Fitting a nanobody to a BolA-like protein

A histidine sits between a glutamate and a leucine on a strand of the target, a BolA-like protein from Paramecium. That strand, the loop before it and a neighboring helix formed most of the site for a nanobody. All structures and binding effects described here were computed, and none has been checked by experiment.

Target: MNQIKYSFCKVRNLLLQKLTQDFTPEHLSIINESNLHSVPKGSETHFKITIVSNEFENKSHILRHRSIYQSIDNLKNDYKIHAIQITAKTSNEWQKSTEVNPTPSCRGGSKVKSS

Starting nanobody: EVQLVESGGGVVQPGGSLRLSCAASGSTSTPNTMAWYRQAPGKQRELVALIFLDGTTDSADSVKGRFTISRVNAKDTVYLQMNSLRPEDTALYYCYMAFRRSGINLQYWGQGTLVTVSS

Predicted starting complex, target first:
Amino acid sequence: MNQIKYSFCKVRNLLLQKLTQDFTPEHLSIINESNLHSVPKGSETHFKITIVSNEFENKSHILRHRSIYQSIDNLKNDYKIHAIQITAKTSNEWQKSTEVNPTPSCRGGSKVKSS
Amino acid sequence: EVQLVESGGGVVQPGGSLRLSCAASGSTSTPNTMAWYRQAPGKQRELVALIFLDGTTDSADSVKGRFTISRVNAKDTVYLQMNSLRPEDTALYYCYMAFRRSGINLQYWGQGTLVTVSS
Repeated sequence: MNQIKYSFCKVRNLLLQKLTQDFTPEHLSIINESNLHSVPKGSETHFKITIVSNEFENKSHILRHRSIYQSIDNLKNDYKIHAIQITAKTSNEWQKSTEVNPTPSCRGGSKVKSS
Repeated sequence: EVQLVESGGGVVQPGGSLRLSCAASGSTSTPNTMAWYRQAPGKQRELVALIFLDGTTDSADSVKGRFTISRVNAKDTVYLQMNSLRPEDTALYYCYMAFRRSGINLQYWGQGTLVTVSS
């Protein structure tokens, strides 16, 4: 507890700020999961994001994920974020189910896909 | 028309405490999100803490354990309890509220309340 008094979570805070302003979410959770992977202590390379916003109404899950990546693309590149697990729901979907996508097992890097 | 009115800013010595408050007037619905941002001279505005409609909170890591955000929905009011204040907390603090109305998110900002932490 006392050993974490410095700004090890700068990237998480920037993500929180950016997604809050771009999507005006009803719910937003950003968890740094880097400690579950073989990376240096204090790393900010793996995140689990749950975001609930009416900006996702009438958008497929692919389009929701694309809009989120477009919002944070500069942060992802500038800070070398390795993996992001996203659960993106509308307010109505969140009211019906608060399940989030599970974190996949970490074994090597994700494949990069062009879309 | 929604207007946000902040209060509670002031001058305090390091280690001191302040409680900021912000109330919405003219609102007909409960805000989805309430938050506090701050802007120090020469710096960009940054998120300090936020609280969602379901009561969950999050905050900048630099203020965790020192600042606590809370809300009173019946009054459309958000509070920031600021403890163990440091000189780097000196900033203009802005209230932010987002409302969902007819499928549209409406965002409002207060005028700011100044917090100065100096010996």

Numbering runs sequentially along each chain rather than by an antibody scheme. At the start, the nanobody's CDR2 lay against target strand residues E26, H27 and L28 and reached R12 and L16 on the helix. Its framework also met the helix, while CDR1 and CDR3 contacted target loop residues P25 and T24, respectively. Every replacement was made in the parent, the best nanobody so far, and judged against it.

In the first trial, L106Y left predicted affinity about the same. Neither leucine nor tyrosine at this CDR3 position made a lasting contact with the target, and the parent was retained.

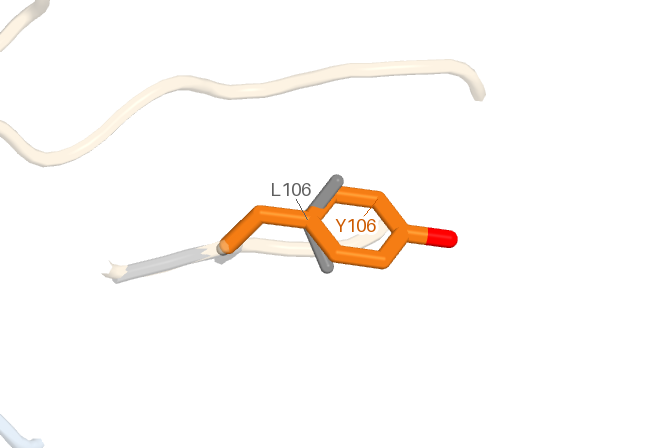
L106Y, with the old binder laid onto the new pose, the old side chain gray and the new orange; target residues, blue in other close-ups, are too distant to be drawn. Throughout, dashed lines are the polar contacts of just the one model drawn; the description keeps to bonds found in a majority of the models.

R100T, also in CDR3, ranked level with the parent and was not kept. Arginine had hydrogen-bonded to target S91, whereas the shorter threonine only grazed target T24. That hydrogen bond apparently contributed little.

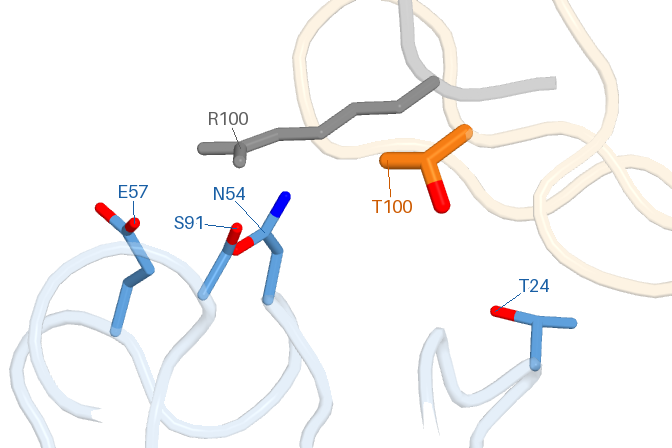
R100T with target T24, N54, E57 and S91.

D58W+N105I+Q107L was predicted to be harmful and was dropped. In the parent, D58 of CDR2 formed a salt bridge with target R12 and lay against L16. In CDR3, N105 hydrogen-bonded to target N54 and the T24 backbone, and Q107 rested on T24. The variant could not be placed reliably. Exchanging polar groups for hydrophobic ones may have cost those bonds, but the blame could not be divided.

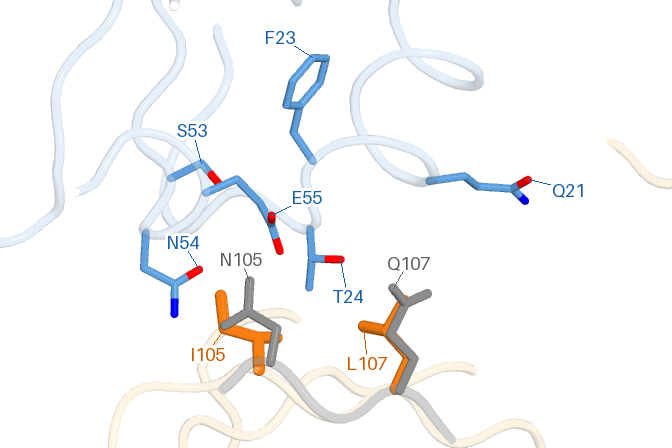
N105I+Q107L, laid onto the parent's pose, near target Q21, T24, N54 and E55.

Predicted affinity increased with L53A in CDR2, which became the parent. Both side chains only brushed target E26, but elsewhere the binder's R100 settled against target N54 and its N105 gained a hydrogen bond to target E55. Losing the leucine may have let the nanobody sit a little differently.

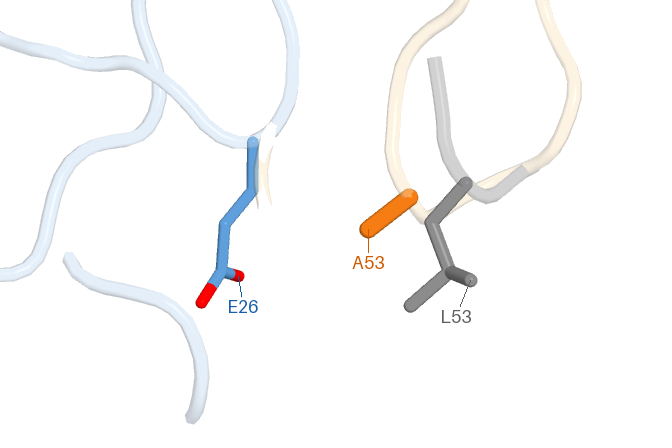
L53A beside target E26.

S59A was predicted to be harmless but brought no gain, so the parent stood. Serine and alanine at this CDR2 position both lay at the fringe of target R12 and N13, suggesting that the hydroxyl was dispensable.

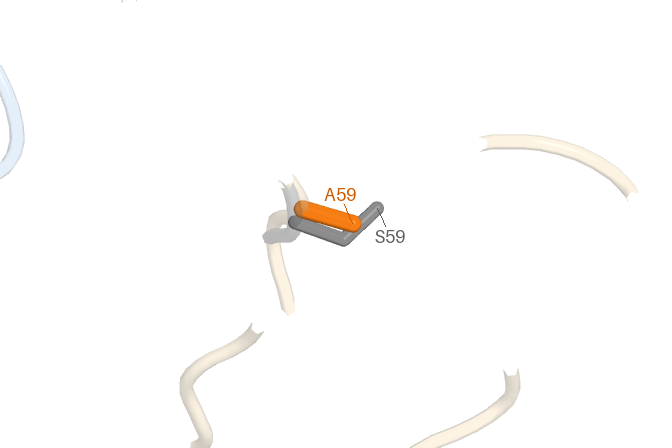
S59A, with no target residue near enough to be drawn.

S59T ranked far worse and was discarded. No dependable pose emerged, which serine's faint contacts with target R12 and N13 did not explain. Since alanine was tolerated, threonine's branched side chain may have disturbed the nanobody's own local structure.

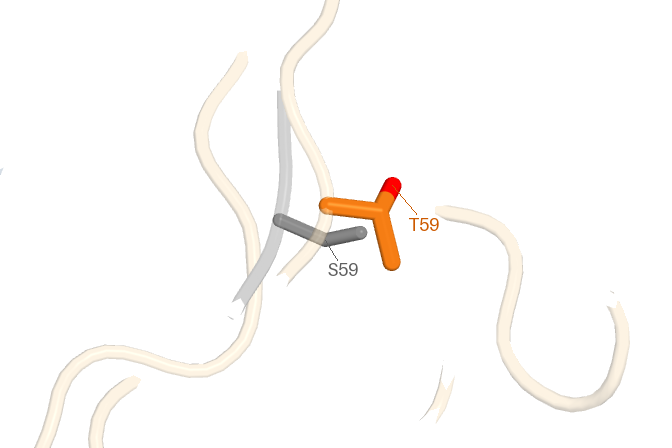
S59T, with no target residue within drawing range.

With F52H, predicted affinity decreased sharply, and phenylalanine stayed. Its ring, in CDR2, had spread across target P25, E26, H27 and L28, whereas the histidine variant had no convincing placement. A smaller, more polar ring probably covered this stretch less well.

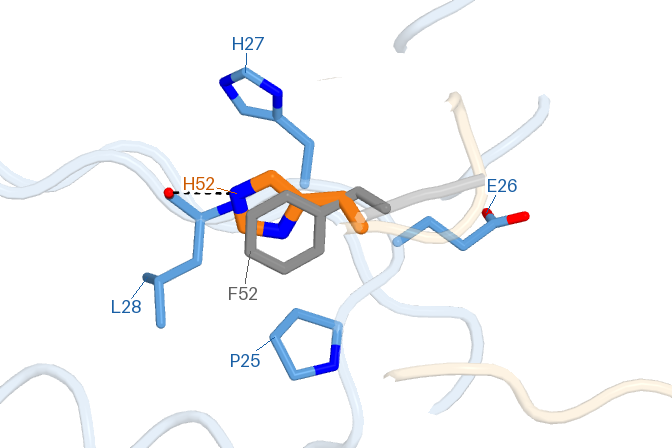
F52H against target P25, E26, H27 and L28.

D58L was predicted to be very harmful and was rejected. Leucine might have suited the contact with target L16, but it could not keep aspartate's salt bridge to target R12, and the binding mode became uncertain. Together with the earlier variant containing D58W, this pointed to a need for the negative charge.

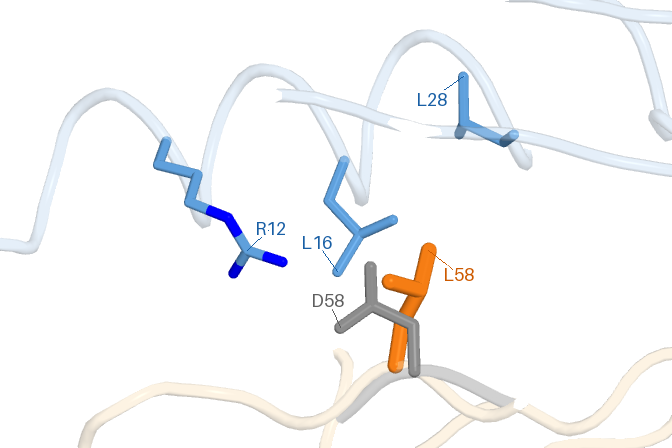
D58L with target R12, L16 and L28.

A53Y ranked worse, so alanine remained. It had only skimmed target E26, and the tyrosine variant gave no trustworthy pose. A broad, rigid ring may have been hard to accommodate beside the strand.

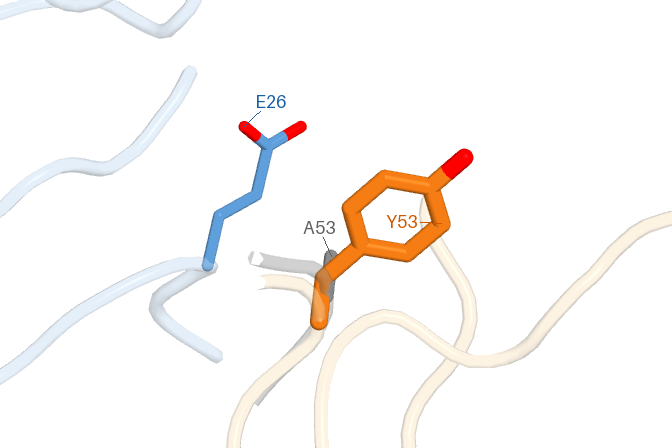
A53Y next to target E26.

Predicted affinity fell steeply with T33S+F52Y+D54E, and the set was discarded. In the parent, T33 of CDR1 hydrogen-bonded to the target P25 backbone, F52 covered the strand, and D54 of CDR2 hydrogen-bonded to target H27. The variant's position was unresolved. Each replacement was chemically conservative, yet together they were not tolerated, and none could be singled out.

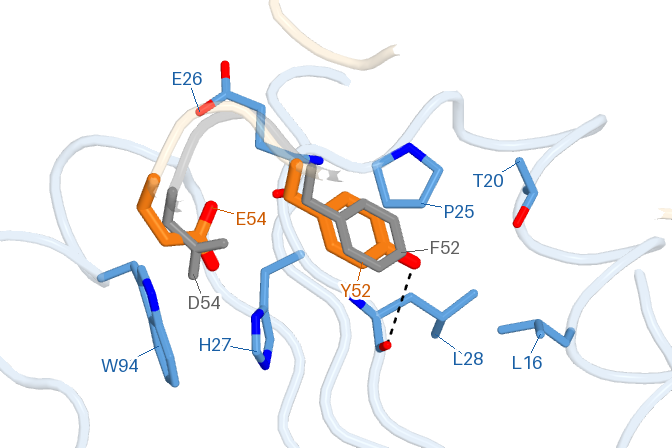
F52Y+D54E near target L16, T20, P25, E26, H27 and L28.

T56P ranked far below the parent and was dropped. Threonine had scarcely reached target H27, yet the variant lacked a reliable pose. Proline restricts the backbone and removes an amide hydrogen, so it may have distorted CDR2.

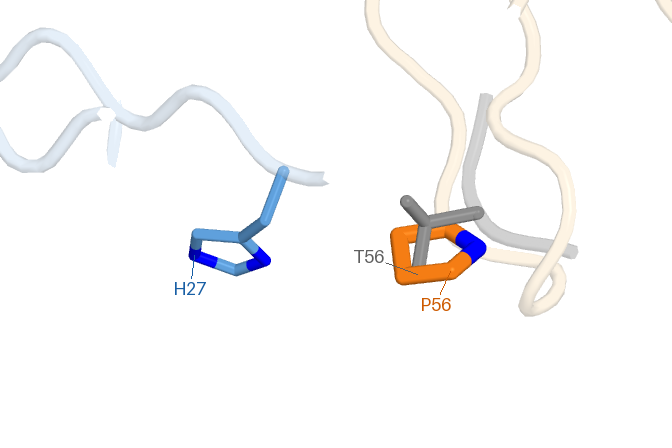
T56P beside target H27.

L50D+F52Y+R100Q was also predicted to be very harmful and was set aside. The parent's L50, in CDR2, rested on target L16 and its F52 on the strand, while R100 now contacted target N54 and formed a salt bridge with target E57. The variant could not be positioned with confidence. A charge beside the target's leucine was a plausible cause, but so was F52Y, which had now appeared in two unfavorable combinations.

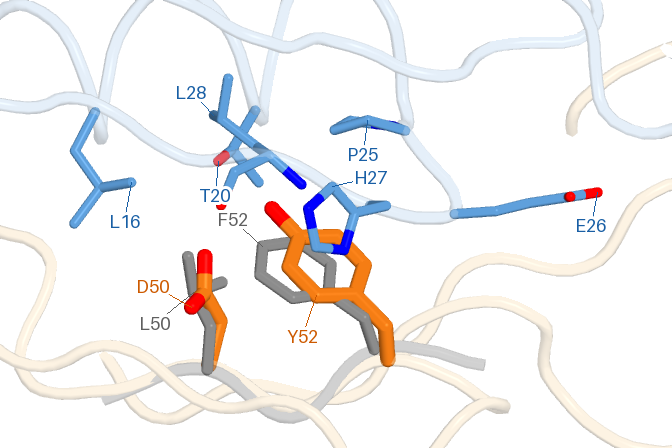
L50D+F52Y, laid onto the parent's pose, with target L16, T20 and P25 through L28.

R100Y made no appreciable difference to predicted affinity and was not adopted. Like arginine, tyrosine lay against target N54 and hydrogen-bonded to its backbone. It gave up the salt bridge to target E57 and leaned on E55. As with threonine, the position seemed not to require a charge.

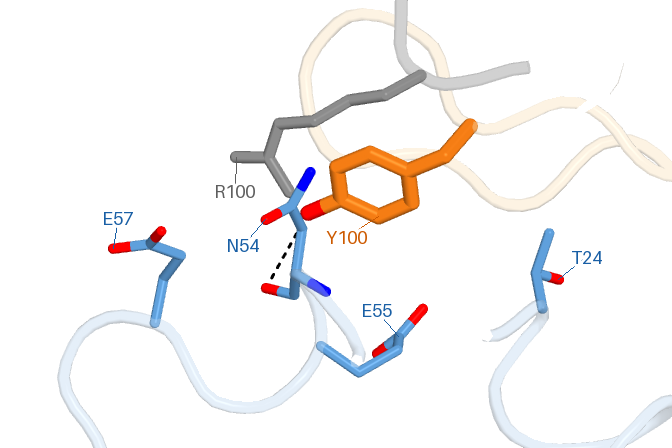
R100Y with target T24, N54, E55 and E57.

T56K ranked alongside the parent, which was retained. Lysine, like threonine, made only glancing contact with target H27, and the binder's D54 lost its hydrogen bond to that histidine at no evident cost. This tolerance fitted the idea that proline's trouble lay in the backbone.

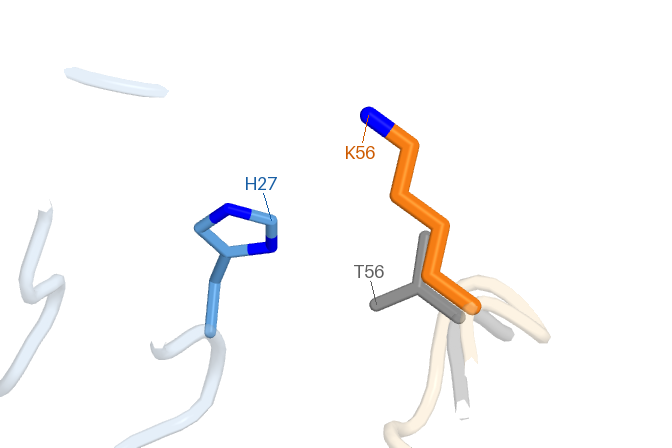
T56K beside target H27.

D54S was predicted to be helpful and was carried forward. Aspartate had hydrogen-bonded to target H27. Serine kept such a bond, nestled against the histidine, and added hydrogen bonds to the target E26 backbone, including a main-chain pairing. The binder's R100 also came to rest on target E55. A small, neutral hydroxyl probably approached the strand more easily than a carboxylate, which E26 could repel.

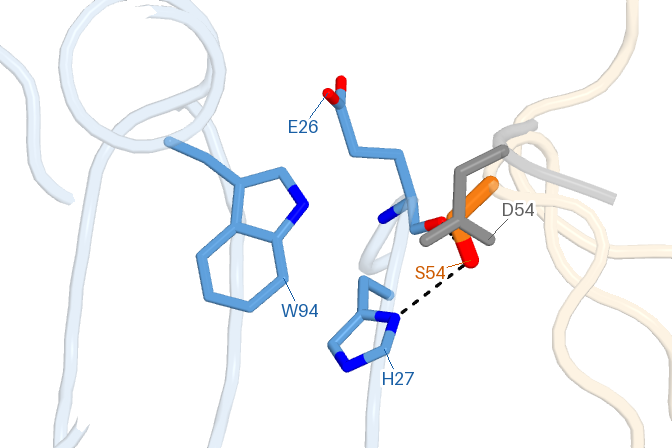
D54S with target E26, H27 and W94.

Predicted affinity rose with L50A, giving a new parent. Leucine had pressed against target L16 and T20, whereas alanine made no persistent contact. The binder's T33 also lost touch with target T20, and its N105 lost the hydrogen bond to target E55. These losses did not explain the gain, though the smaller side chain may have relieved crowding against the helix.

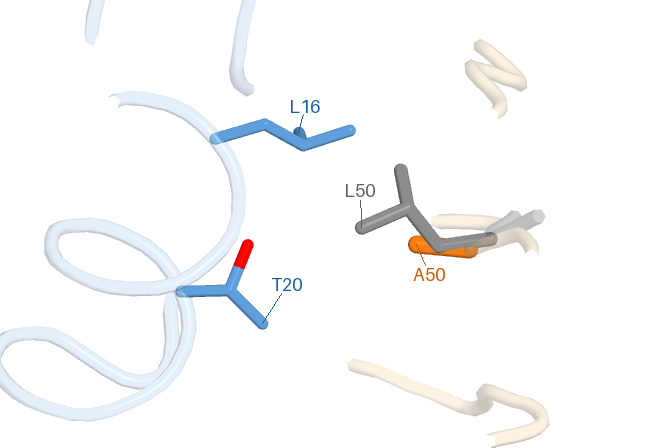
L50A with target L16 and T20.

T33V+A53K+I104R ranked better and was kept. Valine traded threonine's hydrogen bond to the target P25 backbone for packing against target T20 and T24, whose methyl groups could suit it. Lysine preserved the packing and main-chain hydrogen bond that alanine had by then established with target E26. Its charge may have complemented the glutamate, although no salt bridge appeared, and its acceptance showed that position 53 need not be small. Neither residue at CDR3 position 104 held a contact with the target. No one replacement could be credited.

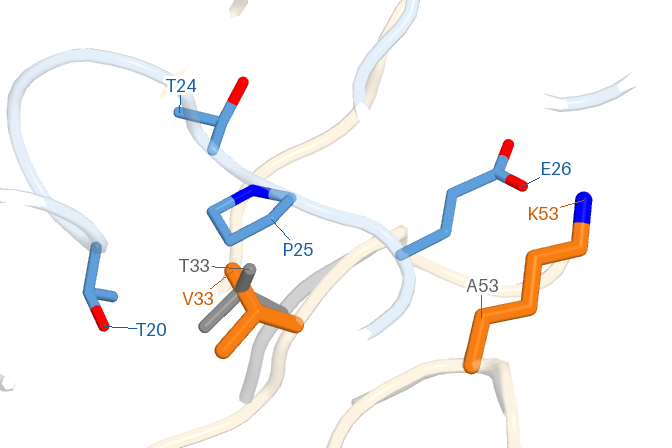
T33V+A53K with target T20, T24, P25 and E26.

This variant was the best overall, carrying T33V+L50A+L53K+D54S+I104R relative to the start. It ranked far better than the starting nanobody, and its interface was modeled with confidence.

Final nanobody: EVQLVESGGGVVQPGGSLRLSCAASGSTSTPNVMAWYRQAPGKQRELVAAIFKSGTTDSADSVKGRFTISRVNAKDTVYLQMNSLRPEDTALYYCYMAFRRSGRNLQYWGQGTLVTVSS

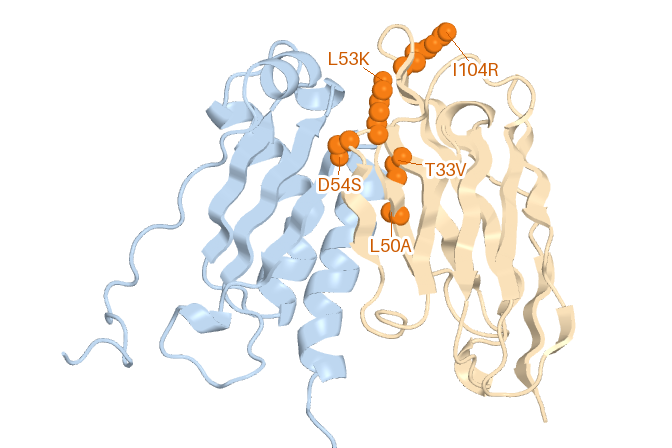
The final complex, with the target pale blue, the binder pale orange and the side chains that differ from the start as orange spheres.

The predictions favored a binder anchored by CDR2, with phenylalanine at 52 across target P25 through L28, aspartate at 58 facing target R12, and a small, neutral serine at 54 bonding to the target's E26 backbone and H27. Alanine was preferred to leucine at 50. Position 53 paired with the strand through its backbone and accepted alanine or, in combination, lysine. Valine at 33, against target T20 and T24, was likewise supported only in combination. The binder's Y37, L47 and D61 met the helix and its N105 held target T24, but none was tested alone. Positions 100 and 106 tolerated the single replacements tried.

The predictions argued against histidine at binder position 52, tyrosine at 53, proline at 56, threonine at 59 and a hydrophobic residue in place of D58, with tyrosine at 52 and aspartate at 50 suspect but unproven.